Target, a DUF4398 domain-containing protein from Flavobacteriales: MKKRNLFLGLTLISLVFASCKDENVANAEKTVDSYVAFVDSVVAIDSLEVRTNWSTIDASYQAKVGEAEVALENLKEKEAAQGKIDAGKAKYDAFKAQIEAELEAAAVDSTAVSTDSTAVAQ

Starting minibinder: GKVKELINEIIKYLKELEKLIEENPDDPVAEQIASIIEMIKQKLEKIKNDDDDDEETEKKLKKWLRIAKRLLKMYKSYLKEKKRKKSNQ

A model of the two together, with the target as the first chain:
């Protein structure tokens, strides 16, 4: 293996060392790991707080998983990263089903606030 | 060919997303989508510069097209819900 001439004095900052690495691969792995961390964070949030902000949280998730899916195409070992994305999807889908069931149950329990539901639906 | 058509179609959806994002500049979901738009644009530019026209490239572009369509549909729905909640306050 030859040493890289890019390590000359003009490259004393470690940016040249990063060029020995596939930067797209490192960024894609970081993006997939960020997606996994996002899912783990969301499922740990108190369900009342999640329900209050549900549309924003679910929209943020859809953006985050989309980002991970685009990044995935840069990976050489796509199957491992796809596995992480699939596990995150399964975890989030179960959580989403739970939150949406709680929202439905809350609507039933608050029939006196059906006017609030009617106003939102309008 | 087919690659050029796919790129143009993806750009169409990205431009529509950008228009909606500009109308909602302080929305954190908009910031996330803007990041994805830039990532897809960089990938499209590389494909255009390399003039790749093979089946693997078509598969990537079809996937990115599906993602762009899904994001646009989701973001429109999210914005409708946001407006509905605001008008009911």
């Amino acid at each position: 293996m030859k040493k890289r001439n890019l390590f000359l004095g003009l490259t004393l900052i470690s940016l040249v060392f990063a060029s020995c690495k596939d930067e797209n691969v490192a960024n894609a792995e970081k993006t997939v790991d960020s997606y996994v961390a996002f899912v783990d964070s969301v499922v740990a949030i108190d369900s009342l707080e999640v329900r209050t902000n549900w549309s924003t949280i679910d929209a943020s998730y859809q953006a985050k998983v989309g980002e991970a899916e685009v990044a995935l195409e840069n990976l050489k070992e796509k199957e491992a990263a796809q596995g992480k994305i699939d596990a995150g999807k399964a975890k989030y889908d179960a959580f989403k089903a739970q939150i949406e069931a709680e929202l439905e149950a809350a609507a039933v329990d608050s029939t006196a606030v059906s006017t609030d539901s009617t106003a939102v639906a309008q | 060919g087919k690659v050029k058509e796919l790129i143009n179609e993806i750009i169409k959806y990205l431009k529509e997303l950008e228009k909606l994002i500009e109308e909602n500049p302080d929305d954190p979901v908009a910031e996330q989508i803007a990041s994805i738009i830039e990532m897809i644009k960089q990938k499209l530019e590389k494909i255009k510069n390399d003039d790749d026209d093979d089946e693997e490239t078509e598969k990537k572009l079809k996937k990115w097209l599906r993602i762009a369509k899904r994001l646009l549909k989701m973001y429109k729905s999210y914005l409708k819900e946001k407006k509905r909640k605001k008008s009911n306050q």

Every structure and effect on binding described here is a computational prediction, not a measurement.

## Mutant 1

K43R/M74L is predicted to bind worse than the starting design, which remains the template. In the template, binder Lys43 lies against target Val70 and hydrogen-bonds to Asn74, while binder Met74 rests on target Ala59 and Gln62. The mutant has no reliable docked structure, and either mutation could be responsible.

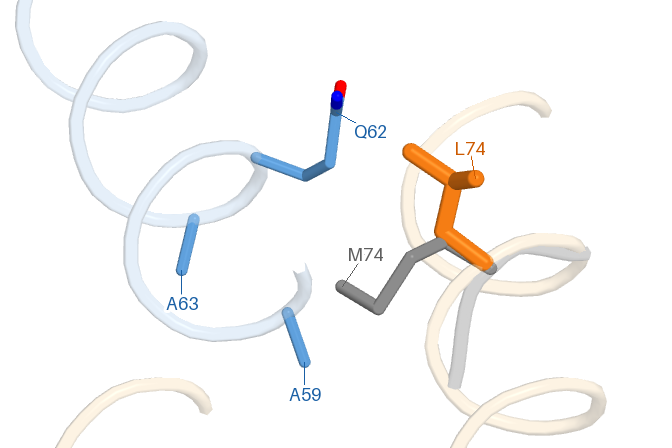
M74L overlaid on the template's pose near target Ala59, Gln62 and Ala63, with the old side chain gray, the new one orange and target residues blue. Here and below, any dashes link polar atoms that lie close in one sampled model; the text counts only contacts that most of the models share.

## Mutant 2

M39Y ranks lower and is dropped. Binder Met39 covers target Glu67, Val70 and Ala71. The model cannot place the mutant with confidence, but a rigid aromatic ring may fit this patch less well than an aliphatic chain.

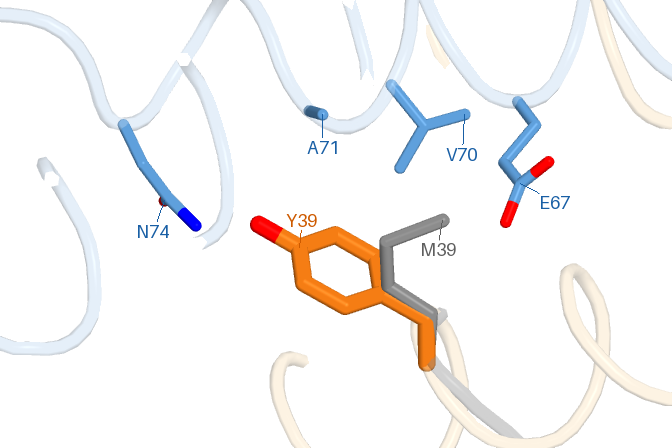
M39Y overlaid on the template's pose near target Glu67, Val70 and Ala71.

## Mutant 3

Y78A is a poorer predicted binder, so Tyr78 stays. Its ring spreads over target Ser55, Thr56 and Ala59. The mutant's position is uncertain, and a lone methyl group presumably leaves these small residues uncovered.

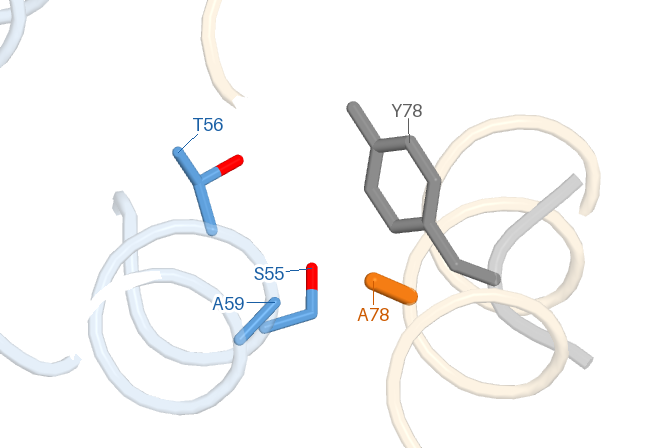
Y78A beside target Ser55, Thr56 and Ala59.

## Mutant 4

I67Y is predicted to impair binding and is not kept. Binder Ile67 sits against target Glu69 and Val70. No dependable complex emerges with tyrosine, which may be too bulky where the helices meet.

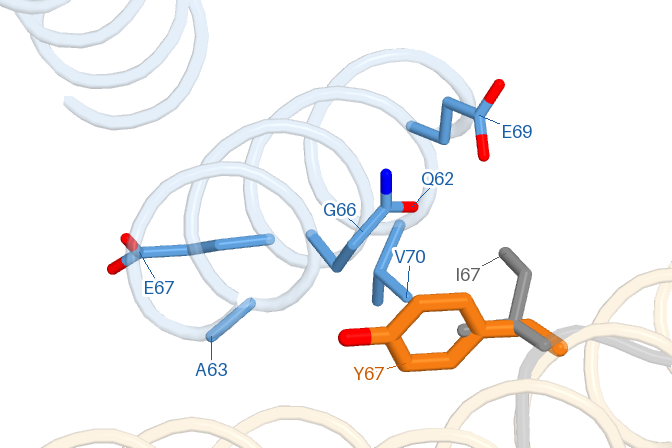
I67Y overlaid on the template's pose near target Gly66, Glu69 and Val70.

## Mutant 5

V29L ranks about level with the template, which keeps valine. Binder Val29 touches target Ala59, and leucine also reaches Ser60. However, binder Gln32 loses its hydrogen bonds and packing with that serine, so the gain and loss may cancel.

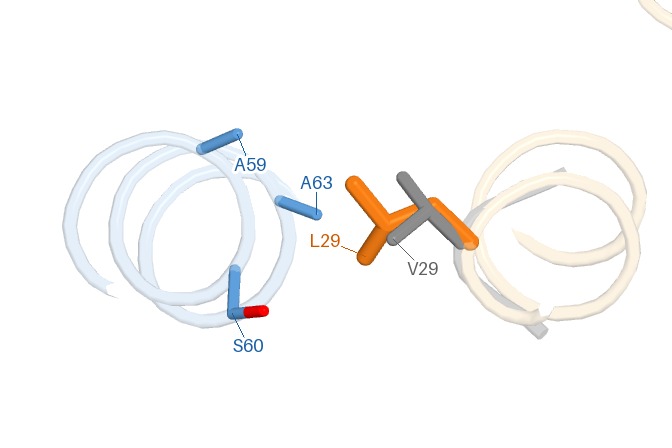
V29L near target Ala59 and Ser60, with the template overlaid on the mutant's pose.

## Mutant 6

M74Y is less likely to bind, by the model, and is discarded. Binder Met74 fits against target Ala59 and Gln62, whereas the mutant has no convincing placement. A slender, flexible chain may suit this spot better than a ring or, possibly, the branched leucine of mutant 1.

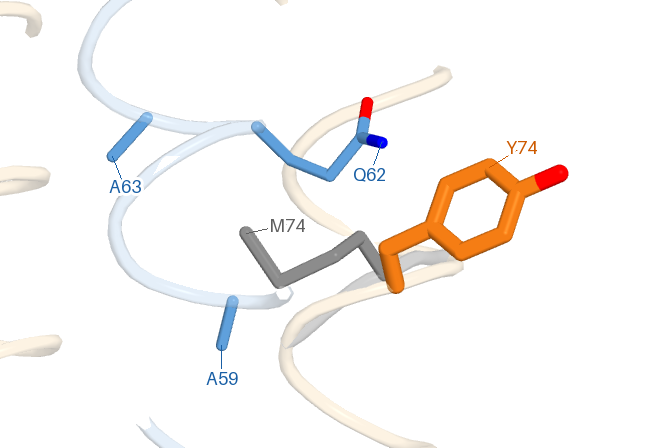
M74Y overlaid on the template's pose near target Ala59 and Gln62.

## Mutant 7

L71R is predicted to bind worse, leaving the template unchanged. Binder Leu71 only grazes target Gln62 and Ala63, and the mutant cannot be docked reliably, so contacts explain little. Arginine may put a charge somewhere that is better kept nonpolar.

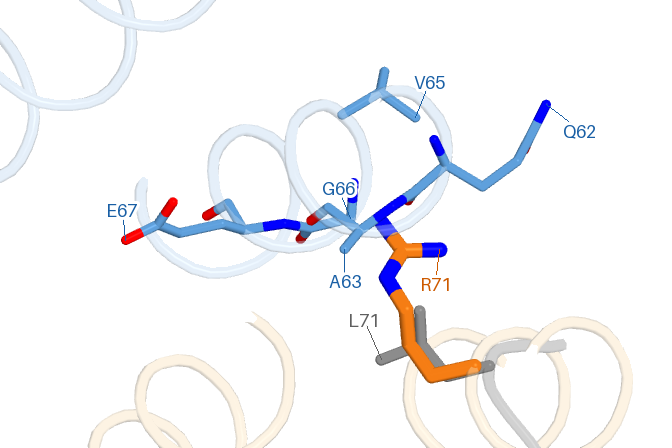
L71R overlaid on the template's pose near target Gln62, Ala63 and Gly66.

## Mutant 8

R70Q ranks lower and is set aside. Binder Arg70 forms a salt bridge with target Glu69, which neutral glutamine cannot do. With the mutant's pose uncertain, the likeliest reading is that nothing makes up for the lost interaction.

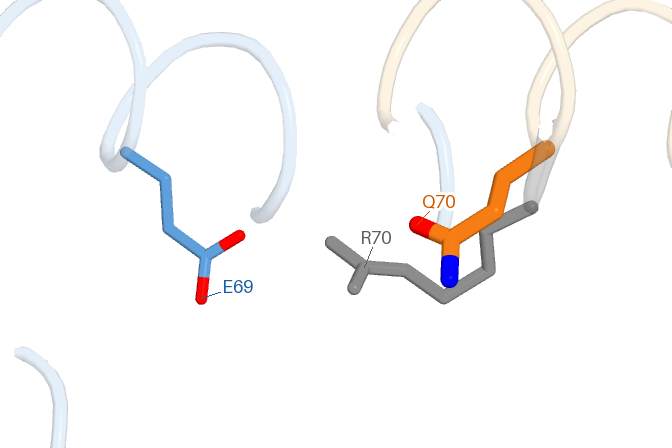
R70Q beside target Glu69.

## Mutant 9

I36V is predicted to bind far better and becomes the template. Binder Ile36 touches target Ala63 and Glu67, while valine keeps only Glu67. A lost contact does not explain such a large gain. Perhaps removing one carbon relieves crowding and lets the helices settle together.

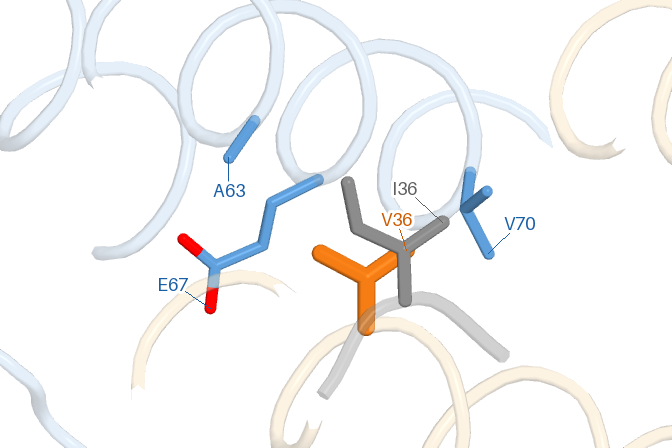
I36V beside target Ala63, Glu67 and Val70.

## Mutant 10

M39L is a better predicted binder and is carried forward. In the template, binder Met39 contacts target Glu67 and Val70. Leucine shifts to Val70 and Ala71, and binder Trp64 also picks up Val70. A compact aliphatic group seems to match this nonpolar patch better than methionine or the earlier tyrosine.

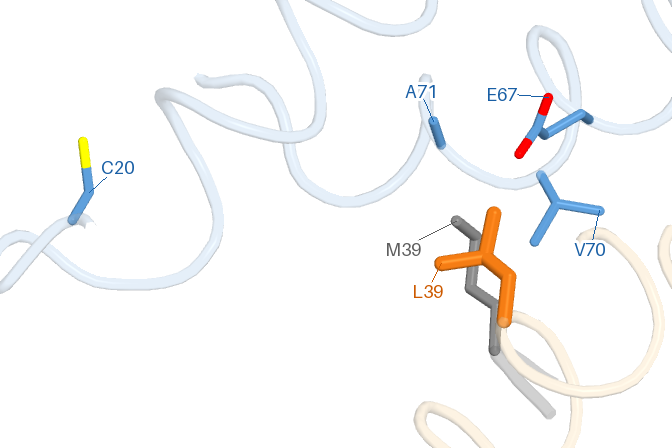
M39L beside target Glu67, Val70 and Ala71.

## Mutant 11

L71N ranks far lower, so leucine stays. Binder Leu71 still only brushes target Gln62 and Ala63, and the mutant has no trustworthy pose. Both a long charged replacement and a short polar one have now ranked lower, suggesting that hydrophobicity matters here, perhaps for the binder's own helix packing.

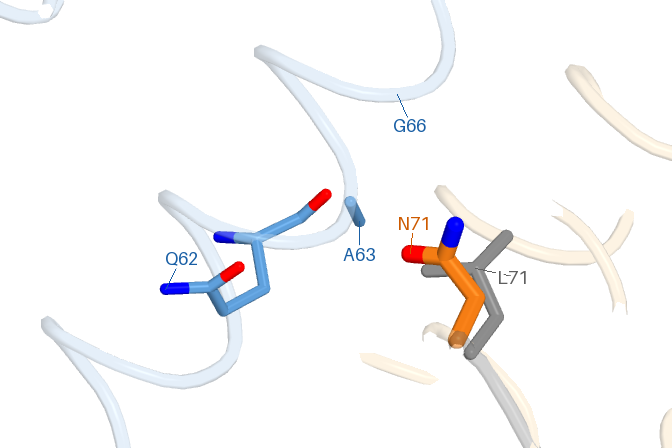
L71N overlaid on the template's pose near target Gln62, Ala63 and Gly66.

## Mutant 12

K43E/Y78W is predicted to bind much worse and is rejected. In the template, binder Lys43 meets target Val70 and Asn74, and binder Tyr78 covers target Ser55, Thr56 and Ala59. The mutant's placement is unresolved. Glutamate could be repelled by the acidic target helix, or tryptophan could be too large, but the pair cannot tell us which.

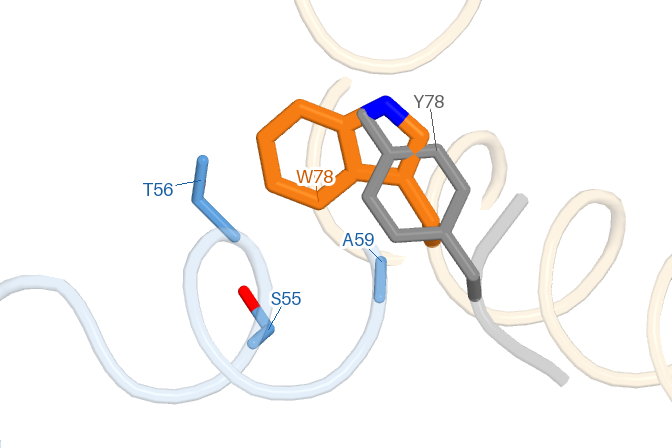
Y78W beside target Ser55, Thr56 and Ala59.

## Mutant 13

Q32I/S35R is predicted to improve binding and becomes the template. Binder Ile32 trades glutamine's hydrogen bond to target Ser60 for broader packing across Ser60, Ala63 and Lys64. Where binder Ser35 hardly reached target Glu67, arginine lies against it and forms a salt bridge, although it also approaches the like charge of target Lys64.

Elsewhere, binder Lys63 gains a hydrogen bond to the backbone of target Glu69, and binder Leu71 settles on target Ala63. Binder Lys60 and Ile67 lose contact with target Glu73 and Glu69, respectively. Either mutation, or both, could account for the gain.

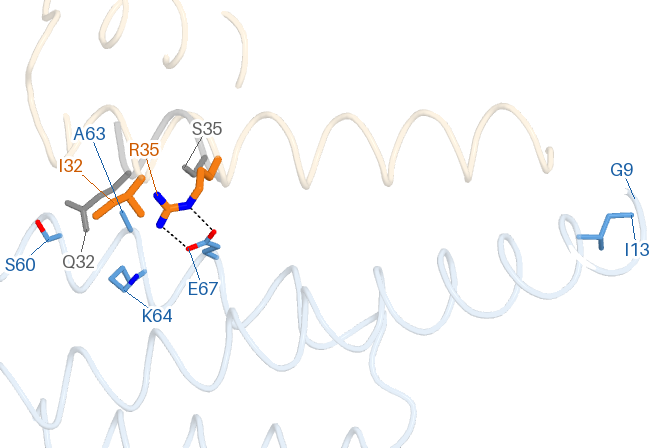
Q32I/S35R beside target Ser60, Ala63, Lys64 and Glu67.

## Mutant 14

I40L makes little difference to predicted binding and is not adopted. Both side chains rest on target Val70, which seems to accept either shape. Binder Ile67 regains target Glu69, while binder Lys63 loses its packing and backbone hydrogen bond there.

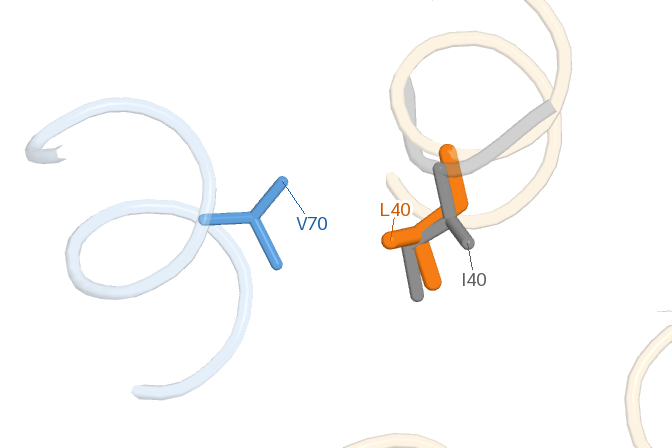
I40L beside target Val70.

## Mutant 15

D50S ranks about the same, and the template keeps aspartate. Neither residue makes a steady contact with the target, which probably explains the indifference. Binder Leu39 loses target Ala71 and binder Lys63 loses its hydrogen bond to target Glu69, at no evident cost.

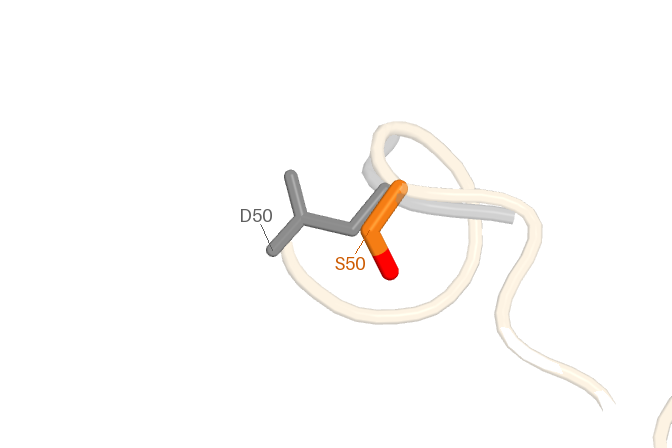
D50S, with no target residue close enough to draw.

## Mutant 16

R70H is about as likely to bind, by the model, so arginine stays. The salt bridge to target Glu69 disappears, but binder His70 hydrogen-bonds to target Gln62. The bridge therefore looks replaceable when another polar contact takes over. Glutamine may have found none, though it was tried on an earlier template.

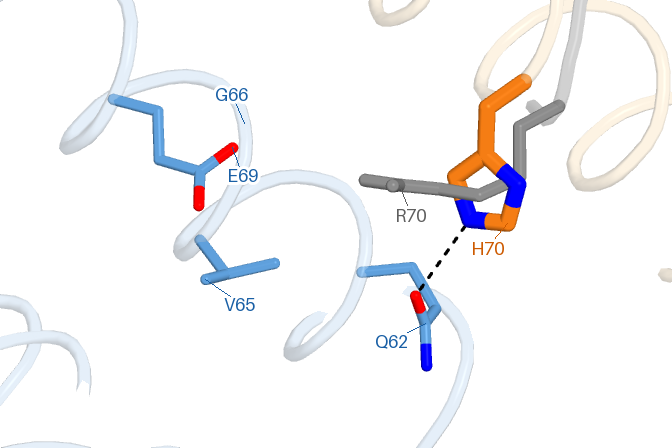
R70H beside target Gln62 and Glu69.

## Mutant 17

K43Q/W64F ranks higher and becomes the template. Binder Gln43 keeps lysine's hydrogen bond to target Asn74 but gives up the contact with Val70. Binder Trp64 touches only target Glu73 in the outgoing template, whereas phenylalanine reaches both Val70 and Glu73. Binder Lys60 also returns to target Glu73. The smaller ring may seat better while a neutral amide suffices for the hydrogen bond, but neither mutation is tested alone.

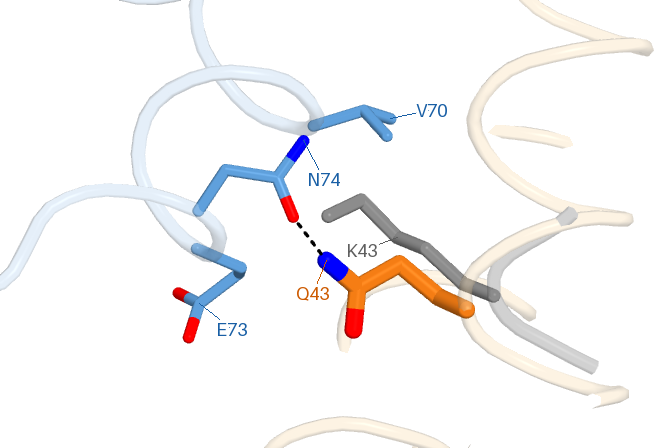
K43Q beside target Val70, Glu73 and Asn74.

## Mutant 18

K63Q leaves predicted binding about unchanged and is not kept. Binder Lys63 packs against target Glu69, hydrogen-bonds to its backbone and forms a salt bridge with Glu73. Glutamine only skims both residues. Those interactions apparently add little, perhaps because exposed polar groups are already well satisfied by water.

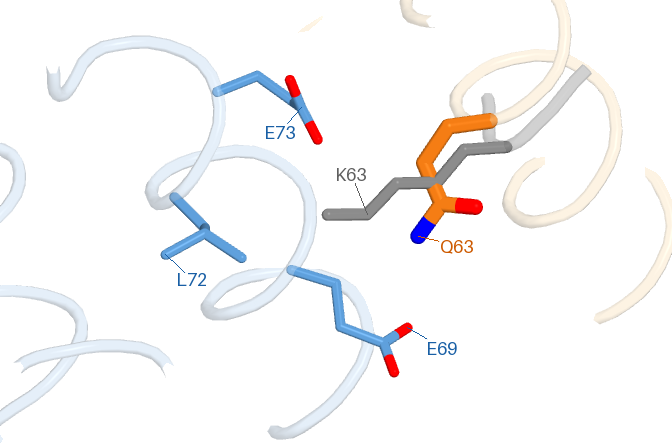
K63Q beside target Glu69, Leu72 and Glu73.

## The final design

The best design is mutant 17, which carries Q32I/S35R/I36V/M39L/K43Q/W64F. It ranks far higher than the starting design, and its interface is predicted with confidence.

Final sequence: GKVKELINEIIKYLKELEKLIEENPDDPVAEIIARVIELIKQQLEKIKNDDDDDEETEKKLKKFLRIAKRLLKMYKSYLKEKKRKKSNQ

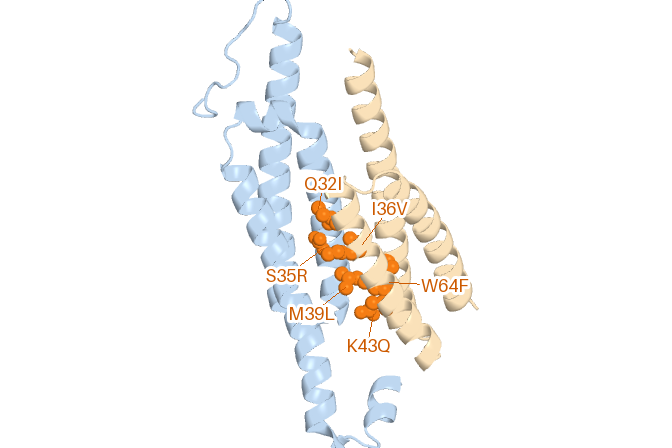
The final complex, with the target pale blue, the binder pale orange and side chains that differ from the start as orange spheres.

The predictions favor two binder helices laid along the target's helical stretch from Ser55 to Asn74, with modestly sized nonpolar side chains in the middle. Binder Val36, the clearest single gain, sits over target Gly66 and Glu67. Binder Leu39, Ile40, Phe64 and Ile67 surround target Val70, and leucine serves equally well at 40. Farther along, binder Ile32 and Leu71 meet target Ala63, while binder Val29, Met74 and Tyr78 cover target Ala59.

Around this core, the model favors polar partners: binder Arg35 for target Glu67, binder Gln43 for target Asn74, and at binder position 70 either arginine for target Glu69 or histidine for target Gln62. The evidence for Ile32, Arg35, Gln43 and Phe64 comes only from paired mutations. Binder positions 50 and 63 look tolerant.

The predictions argue against tyrosine at binder positions 39, 67 and 74, polar or charged residues at 71, alanine at 78 and, at least on the starting design, glutamine at 70. They also disfavor K43R/M74L and K43E/Y78W as pairs. Overall, a close fit appears to count for more on this target than larger side chains or extra contacts.